Client: My target is holo-[acyl-carrier-protein] synthase from an Actinomycetes bacterium: MIIGVGVDLVDLSRFENSLEKNPGLLEKIFHTDERDAAPRTLAGRFAAKEALVKVFGDSKPMRWHDVRVSKDELGKPFIELFDGTAEYARSRGIKNLHLSISHDGNSAIAFLVAEDGA

My starting binder is this nanobody: QVQLQESGGGLVQAGGSLRLSCAASGGTFEKNDVGWFRQAPGKEREFVAASDENGIFFYYADSVRGRFTISRDNAKNTVYLEMNSLKPEDTAVYYCAAADKGKKPLRSDLDADFWGQGTQVTVSS

Co-folded model of the target and the binder:
Amino acid sequence: MIIGVGVDLVDLSRFENSLEKNPGLLEKIFHTDERDAAPRTLAGRFAAKEALVKVFGDSKPMRWHDVRVSKDELGKPFIELFDGTAEYARSRGIKNLHLSISHDGNSAIAFLVAEDGA
Amino acid sequence: QVQLQESGGGLVQAGGSLRLSCAASGGTFEKNDVGWFRQAPGKEREFVAASDENGIFFYYADSVRGRFTISRDNAKNTVYLEMNSLKPEDTAVYYCAAADKGKKPLRSDLDADFWGQGTQVTVSS
């Protein structure tokens, strides 16, 4: 059963400008393993983390470093949750998270589906 | 019935690294939360790390966070614990564990349904 969905759209130029204006922002948002990536990739990962907030309906349970966006062997993105954010997601009945990221022009979009694994 | 067998323990110098493996037989890990616990001489068994059946949720004891990484390979029916920056206080028998129901994280030895026999890790100074 689907527990929730989240979608987030990120303007690439605005996202890159925010990183330039706020030198510590890259470290604040991204896990060490996520940081050494192209700006388009970072924007997609940011959109994925924002989509997770929309699945939760609340930003308070999510810590930026408790969320990691990685790629599988086929290059497909997937999301991993850690510690307190993982505990919160499990308490909501979430067993699976399905992520898709797309880029076109000056935009990145992330779509996230949470289900209970029934 | 699932049977768990740990391997990869041994003697390592402080600051070193070690990788533990836990193989399942008589069943699979695919429907189980899995984790690692450890017991030092004269102490209670304590939680180290755990992961859910789908490889999405990860949990670490404060004492090992940032140094240890749990992972699983469902195709090989195996769970791993990568241990880096080892300290003498990491010396213990390390146990692999699994739980049938994932209604909450595998964080206590009371949550575990299956146990391995343990593998000794010794970190010398």
């Amino acid at each position: 059963m689907i527990i929730g969905v989240g979608v987030d759209l990120v303007d690439l130029s605005r996202f890159e400008n925010s990183l330039e204006k706020n030198p510590g922002l890259l470290e604040k948002i991204f896990h060490t393993d996520e940081r050494d990536a192209a700006p388009r990739t970072l924007a997609g990962r940011f959109a994925a983390k924002e989509a997770l907030v929309k699945v939760f309906g609340d930003s308070k349970p999510m810590r930026w470093h408790d969320v990691r966006v990685s790629k599988d062997e086929l290059g497909k993105p997937f999301i991993e949750l850690f510690d307190g954010t993982a505990e919160y997601a499990r308490s909501r009945g979430i067993k699976n998270l399905h992520l898709s990221i797309s880029h076109d022009g000056n935009s990145a979009i992330a779509f996230l589906v949470a289900e209970d694994g029934a | 019935q699932v049977q768990l067998q740990e391997s990869g323990g041994g003697l390592v110098q402080a600051g070193g690294s070690l990788r533990l493996s836990c193989a399942a037989s008589g069943g699979t890990f695919e429907k189980n939360d899995v984790g690692w616990f450890r017991q030092a001489p004269g102490k209670e068994r304590e939680f180290v790390a755990a992961s859910d059946e789908n490889g999405i949720f990860f949990y670490y004891a404060d004492s090992v966070r940032g140094r240890f990484t749990i992972s699983r390979d469902n195709a090989k029916n195996t769970v791993y614990l990568e241990m880096n920056s080892l300290k003498p206080e990491d010396t213990a028998v390390y146990y692999c564990a699994a739980a049938d129901k994932g209604k909450k994280p595998l964080r206590s030895d009371l949550d575990a349904d299956f146990w391995g026999q343990g593998t000794q890790v010794t970190v010398s100074s």

Where do they meet?

Consultant: Numbering each chain sequentially, without an antibody scheme, binder CDR2 pairs its backbone with target Leu81 and Asp83. Binder Phe57 lies among target Leu81, Ala86, Ala89, Arg90, Ile94 and Lys95, while binder Asp33, Arg65 and Arg107 form salt bridges with target Arg90, Asp83 and Glu87, respectively. All structures and effects on binding here are a prediction model's plausible guesses, not measurements.

Client: The first round changes binder Asn54 to Pro. The asparagine hydrogen-bonds to target Asn96 and the Lys95 backbone. What happens?

Consultant: Predicted affinity decreases sharply, and no reliable complex emerges. Proline cannot donate hydrogen bonds and restricts the backbone, either of which could be responsible. The starting design remains the current lead.

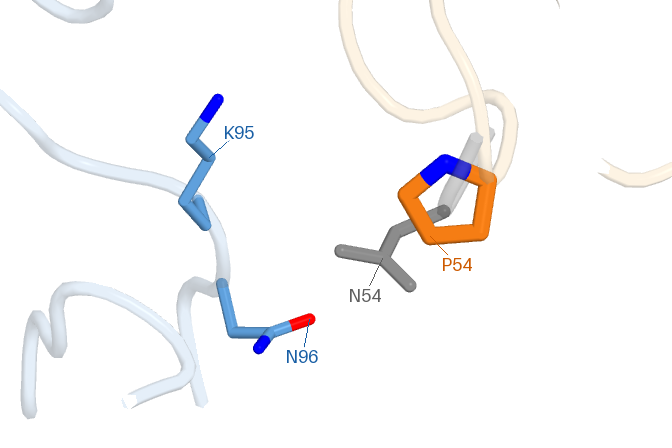
Binder Asn54 to Pro near target Lys95 and Asn96, with the old side chain gray, the new one orange and target residues blue. Only one of the repeated predictions is pictured each time, with dashes for its possible hydrogen bonds; only those that persist from model to model count as bonds in the text.

Client: What about binder Phe57 to Leu with Gly102 to Glu? Phe57 fills that pocket, and the Gly102 backbone hydrogen-bonds to target Arg90.

Consultant: The pair is expected to reduce affinity. Leu57 reaches only target Leu81, Ala86 and Arg90, while Glu102 forms a salt bridge with target Lys95. An underfilled pocket is plausible, though neither mutation is isolated.

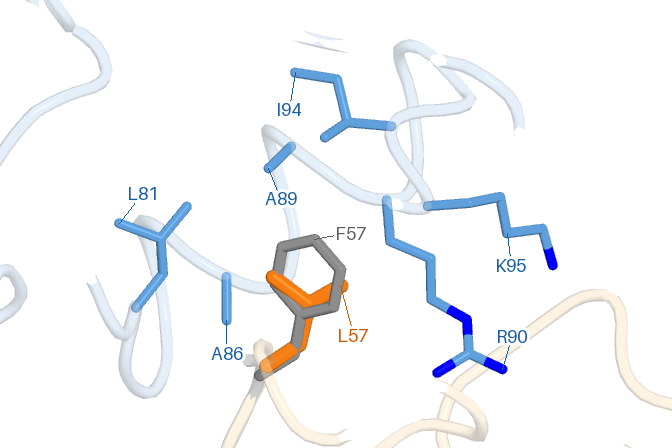
Binder Phe57 to Leu among target Leu81, Ala86, Ala89, Arg90, Ile94 and Lys95.

Client: And binder Gly55 to Lys with Tyr59 to Trp? Gly55 grazes target Glu80; Tyr59 rests against target Ala86 and Glu87 and hydrogen-bonds to Arg90.

Consultant: Predicted affinity increases, making this the current lead. Lys55 still only grazes target Glu80, but Trp59 covers target Asp83, Ala86 and Arg90 and hydrogen-bonds to the Asp83 backbone. Binder Ile56 also reaches target Leu97. The broader ring may explain the gain, although Lys55 could contribute.

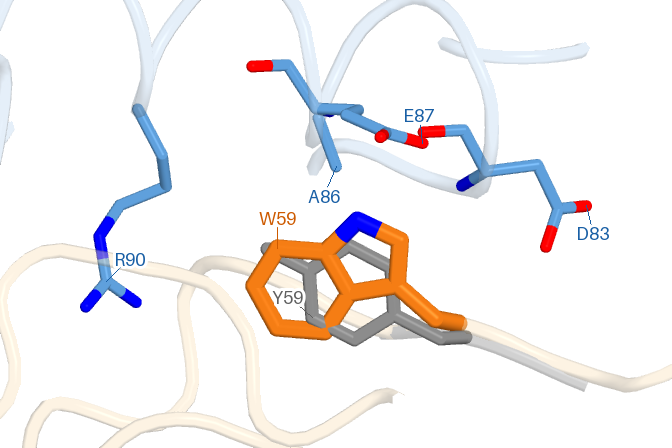
Binder Tyr59 to Trp beside target Asp83, Ala86, Glu87 and Arg90.

Client: Binder Phe58 lies against target Glu80 and Phe82, pairing its backbone with Leu81 and Asp83. What does Phe58 to Asp do?

Consultant: That design is far less likely to bind, by the model, and has no dependable placement. Aspartate removes the ring and brings negative charge near target Glu80, probably trading packing for repulsion.

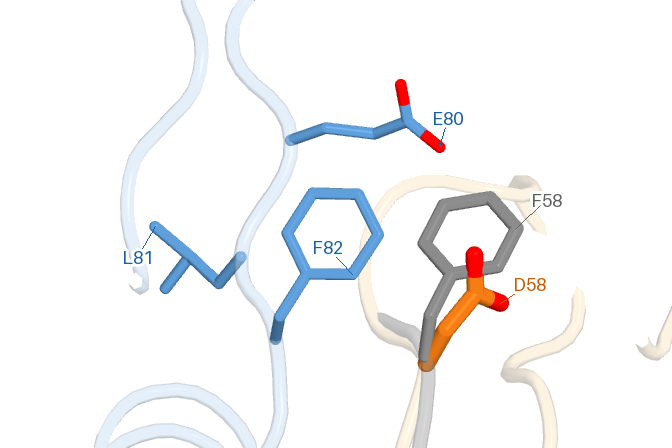
Binder Phe58 to Asp near target Glu80, Leu81 and Phe82.

Client: Suppose we change that same binder Phe58 to Leu, plus Asp33 to Ser, where the aspartate pairs with target Arg90?

Consultant: Predicted affinity falls steeply, and the model cannot settle on a complex. Losing the flat ring, the salt bridge or both could explain it.

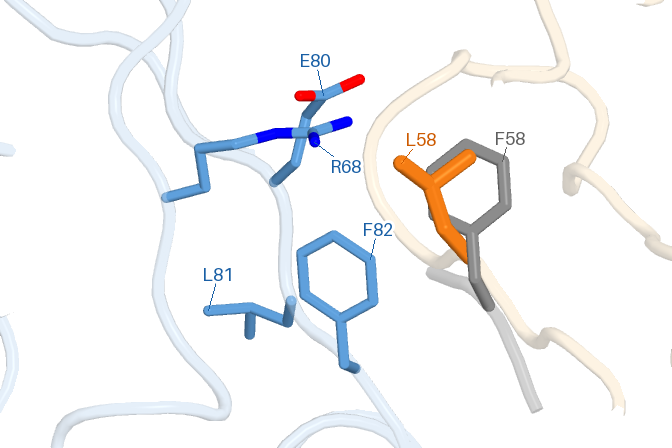
Binder Phe58 to Leu with target Arg68, Glu80, Leu81 and Phe82.

Client: How about binder Phe57 to Met in the pocket, with Trp59 to Lys where the ring covers target Asp83, Ala86 and Arg90?

Consultant: Together they are expected to reduce affinity greatly. Met57 keeps most pocket contacts, while Lys59 swaps the tryptophan's contacts for a salt bridge with target Glu87. Two flexible chains probably substitute poorly for two rigid rings.

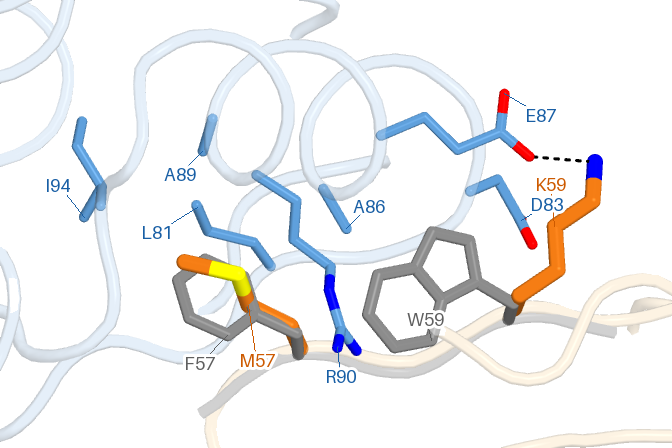
Binder Phe57 to Met and Trp59 to Lys among target Leu81, Asp83, Ala86, Glu87 and Arg90.

Client: Next comes binder Ile56 to Leu, with that same Trp59 to Arg. Ile56 touches target Asn96 and Leu97 and pairs its backbone with Leu81.

Consultant: Predicted affinity decreases. Leu56 keeps those contacts and adds packing against target Ile79 and Leu81. Arg59 forms a salt bridge with target Glu87, and binder Tyr60 loses its hydrogen bond to target Asp83. The missing tryptophan packing may be the main cost.

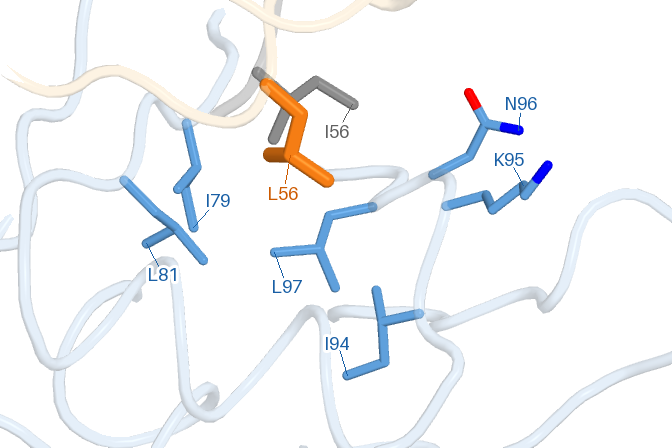
Binder Ile56 to Leu near target Ile79, Leu81, Asn96 and Leu97.

Client: In the current lead, binder Asn54 hydrogen-bonds to the target's Lys95 backbone. What follows from Asn54 to Met?

Consultant: By the model, binding becomes less likely. Met54 only brushes target Lys95 and Asn96, and binder Phe57 loses touch with target Ala89. This spot seems to suit a short side chain that can donate a hydrogen bond.

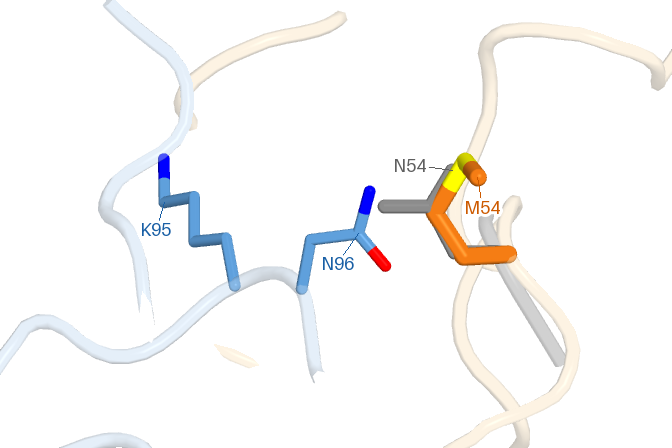
Binder Asn54 to Met beside target Lys95 and Asn96.

Client: And binder Ile56 to Phe with Trp59 to Phe? Ile56 leans on target Asn96 and Leu97, and Trp59 hydrogen-bonds to the target's Asp83 backbone.

Consultant: This round is expected to reduce affinity. Phe56 adds contact with target Phe78, but binder Asn54 loses its bond to target Lys95. Phe59 touches target Ala86 and Glu87 without hydrogen bonding. Extra bulk at 56 may shift the loop, or the smaller ring at 59 may fit less well.

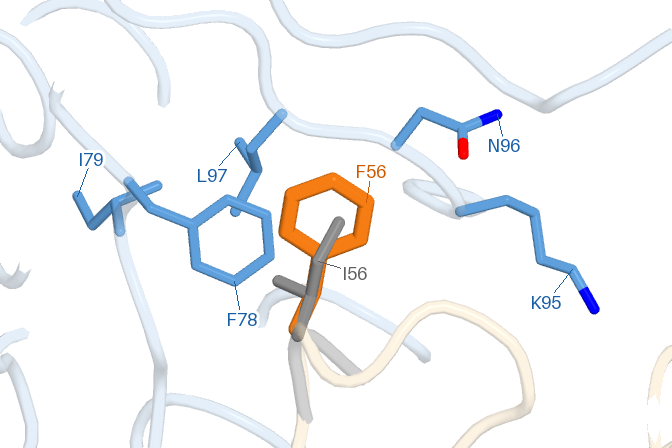
Binder Ile56 to Phe among target Phe78, Ile79, Lys95, Asn96 and Leu97.

Client: Binder Arg107, in CDR3, has a salt bridge with target Glu87. What about Arg107 to Ser?

Consultant: It is expected to enhance affinity, and it joins the current lead. Ser107 makes no lasting target contact, so the contacts don't explain the gain. A modelled salt bridge need not be a net benefit.

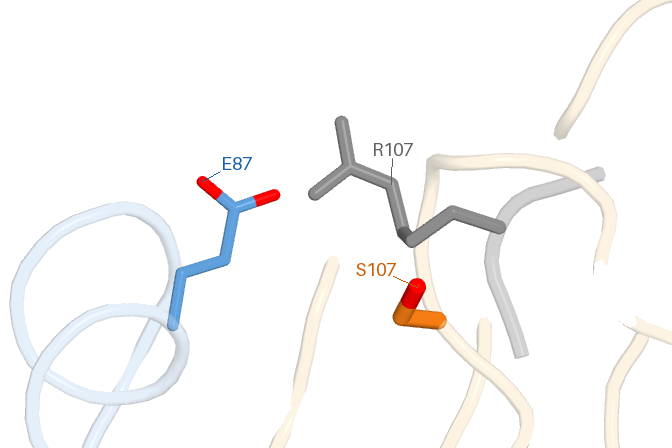
Binder Arg107 to Ser near target Glu87.

Client: What of binder Ile56 to Leu with Phe58 to Ile? The first sits against target Asn96 and Leu97, the second against target Glu80 and Phe82.

Consultant: Predicted affinity drops heavily, with no trustworthy binding arrangement. Branched isoleucine probably cannot reproduce the flat ring's fit against target Phe82, though this round doesn't separate the mutations.

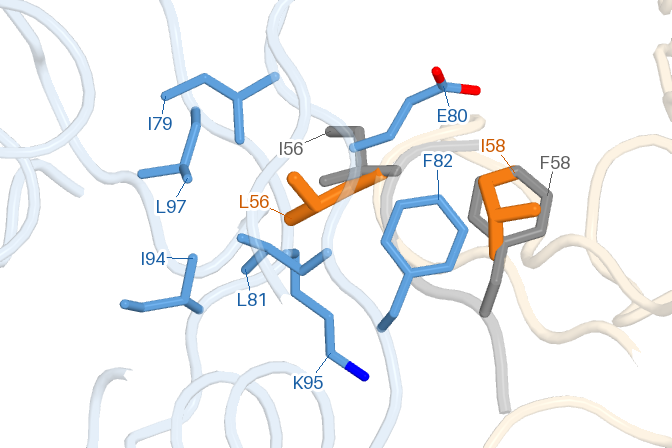
Binder Ile56 to Leu and Phe58 to Ile near target Ile79, Glu80, Phe82 and Leu97.

Client: Then binder Asn54 to Gly with Pro105 to Ala? Asn54 bonds to the target's Lys95 backbone, and Pro105 rests on target Arg90.

Consultant: The model makes this design much less likely to bind. Gly54 has no stable contact, Ala105 only skims target Arg90, and binder Trp59 loses its bond to target Asp83. Both mutations remove contacts and add flexibility, which may loosen the loops.

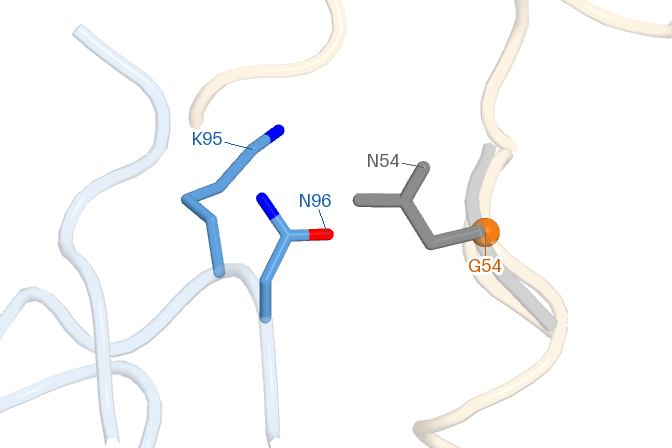
Binder Asn54 to Gly beside target Lys95 and Asn96.

Client: Consider binder Phe57 to Asp with Phe58 to Trp. Phe57 occupies the pocket by target Leu81 and Ile94, and Phe58 covers target Glu80 and Phe82.

Consultant: A large decrease in affinity is predicted, and no convincing complex forms. Burying a charge in a mostly nonpolar pocket is probably costly, and tryptophan may be too large at 58.

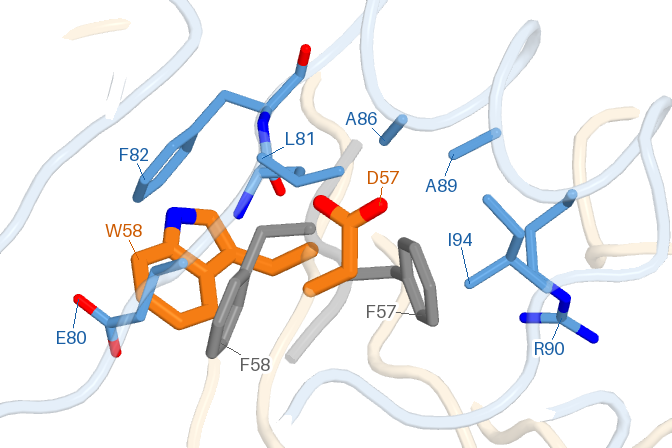
Binder Phe57 to Asp and Phe58 to Trp, laid onto the earlier design's pose, near target Glu80, Leu81, Phe82, Arg90 and Ile94.

Client: How does binder Ile56 to Leu fare with Ser108 to Asn? Ile56 touches target Asn96 and Leu97, while Ser108 has no consistent target partner.

Consultant: Predicted affinity is essentially unchanged, so the current lead stays. Leu56 adds target Ile79, and Asn108 remains unengaged. Leucine seems tolerated, suggesting that its earlier companions, binder Arg59 and Ile58, drove those losses.

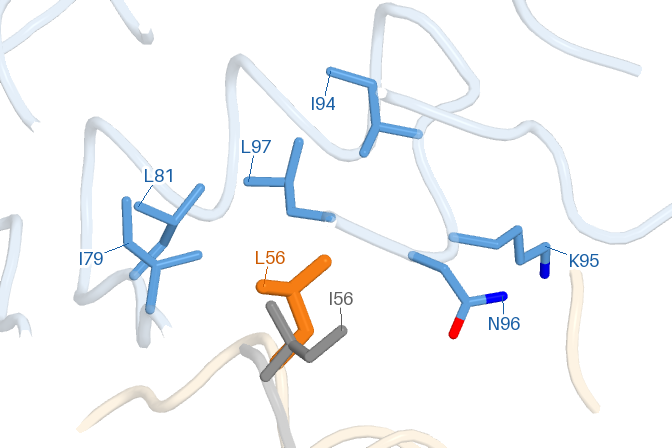
Binder Ile56 to Leu among target Ile79, Leu81, Asn96 and Leu97.

Client: What about binder Phe57 to Val with Phe58 to Ile, replacing the rings in the pocket and against target Phe82?

Consultant: They are expected to reduce affinity severely, and the binder's placement becomes uncertain. Smaller branched side chains presumably cannot cover the same surfaces, despite being hydrophobic.

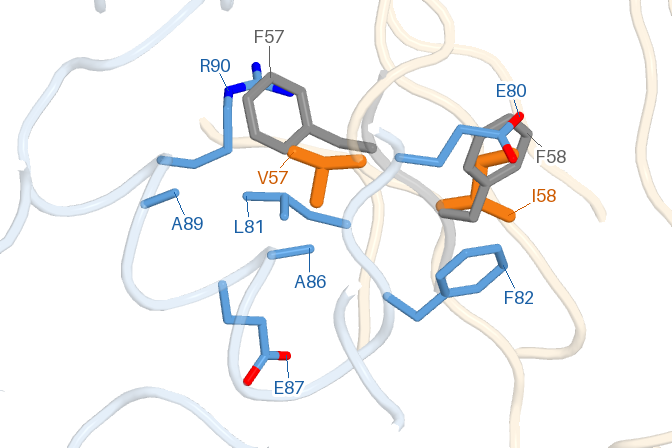
Binder Phe57 to Val and Phe58 to Ile, laid onto the earlier design's pose, near target Glu80, Leu81, Phe82, Ala86 and Arg90.

Client: And binder Phe58 to Tyr with Pro105 to Ser? Phe58 contacts target Glu80 and Phe82, and Pro105 contacts target Arg90.

Consultant: Predicted affinity increases, and both enter the current lead. Tyr58 keeps the packing and backbone pairing and adds a hydrogen bond to target Glu80. Ser105 merely grazes target Glu87, but binder Trp59 and Ser107 now hydrogen-bond to that glutamate, with Trp59 releasing its bond to target Asp83. Binder Lys101 also bonds to the target's Gly117 backbone. The tyrosine hydroxyl, a resettled CDR3 or both may be responsible.

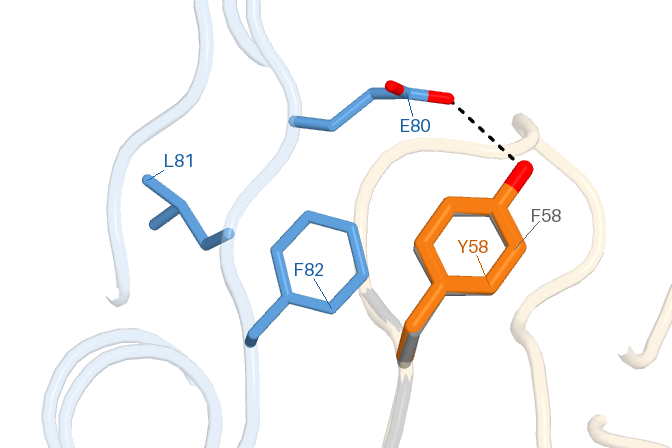
Binder Phe58 to Tyr beside target Glu80, Leu81 and Phe82.

Client: What happens with binder Ile56 to Ser and Ser105 to Gly? Ile56 lies against target Asn96 and Leu97, and Ser105 brushes target Glu87.

Consultant: Binding is far less likely, by the model. Ser56 keeps its backbone bond to target Leu81 but loses the packing, Gly105 has no persistent contact, and binder Lys101 releases target Gly117. Backbone pairing probably needs hydrophobic support at 56, although glycine may also unsettle CDR3.

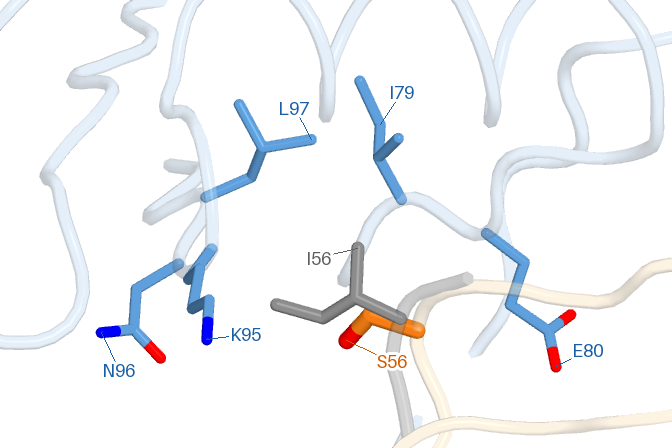
Binder Ile56 to Ser near target Ile79, Glu80, Lys95, Asn96 and Leu97.

Client: Which design comes out best overall?

Consultant: The one carrying Gly55 to Lys, Phe58 to Tyr, Tyr59 to Trp, Pro105 to Ser and Arg107 to Ser. Its predicted affinity is far above the start's, and its interface is modelled confidently: QVQLQESGGGLVQAGGSLRLSCAASGGTFEKNDVGWFRQAPGKEREFVAASDENKIFYWYADSVRGRFTISRDNAKNTVYLEMNSLKPEDTAVYYCAAADKGKKSLSSDLDADFWGQGTQVTVSS

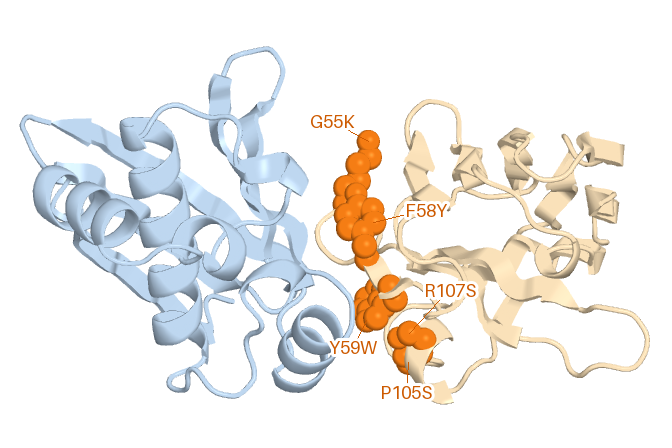
The whole final complex, with the target pale blue, the binder pale orange and side chains that differ from the start as orange spheres.

Client: So what does this target want from a binder?

Consultant: The predictions favor an interface carried by binder positions 56 to 60, with backbone hydrogen bonds to target Leu81 and Asp83. They prefer isoleucine or leucine at 56 against target Leu97, and phenylalanine at 57 in the pocket. At 58 they favor a six-membered aromatic ring against target Phe82, with tyrosine also bonding to target Glu80, and at 59 a tryptophan across target Ala86 and Arg90.

Around that core, they favor asparagine at 54 for the target's Lys95 backbone and serine over arginine at 107. The best design also keeps the salt bridges from binder Asp33 and Arg65, though neither is tested alone.

The predictions argue against aspartate at 57 or 58, nonaromatic replacements at 57 through 59, a small polar residue at 56, and giving up ring packing for a salt bridge to target Glu87. Much of this rests on paired mutations, so the clearest single-position evidence is at 54, 58 and 107.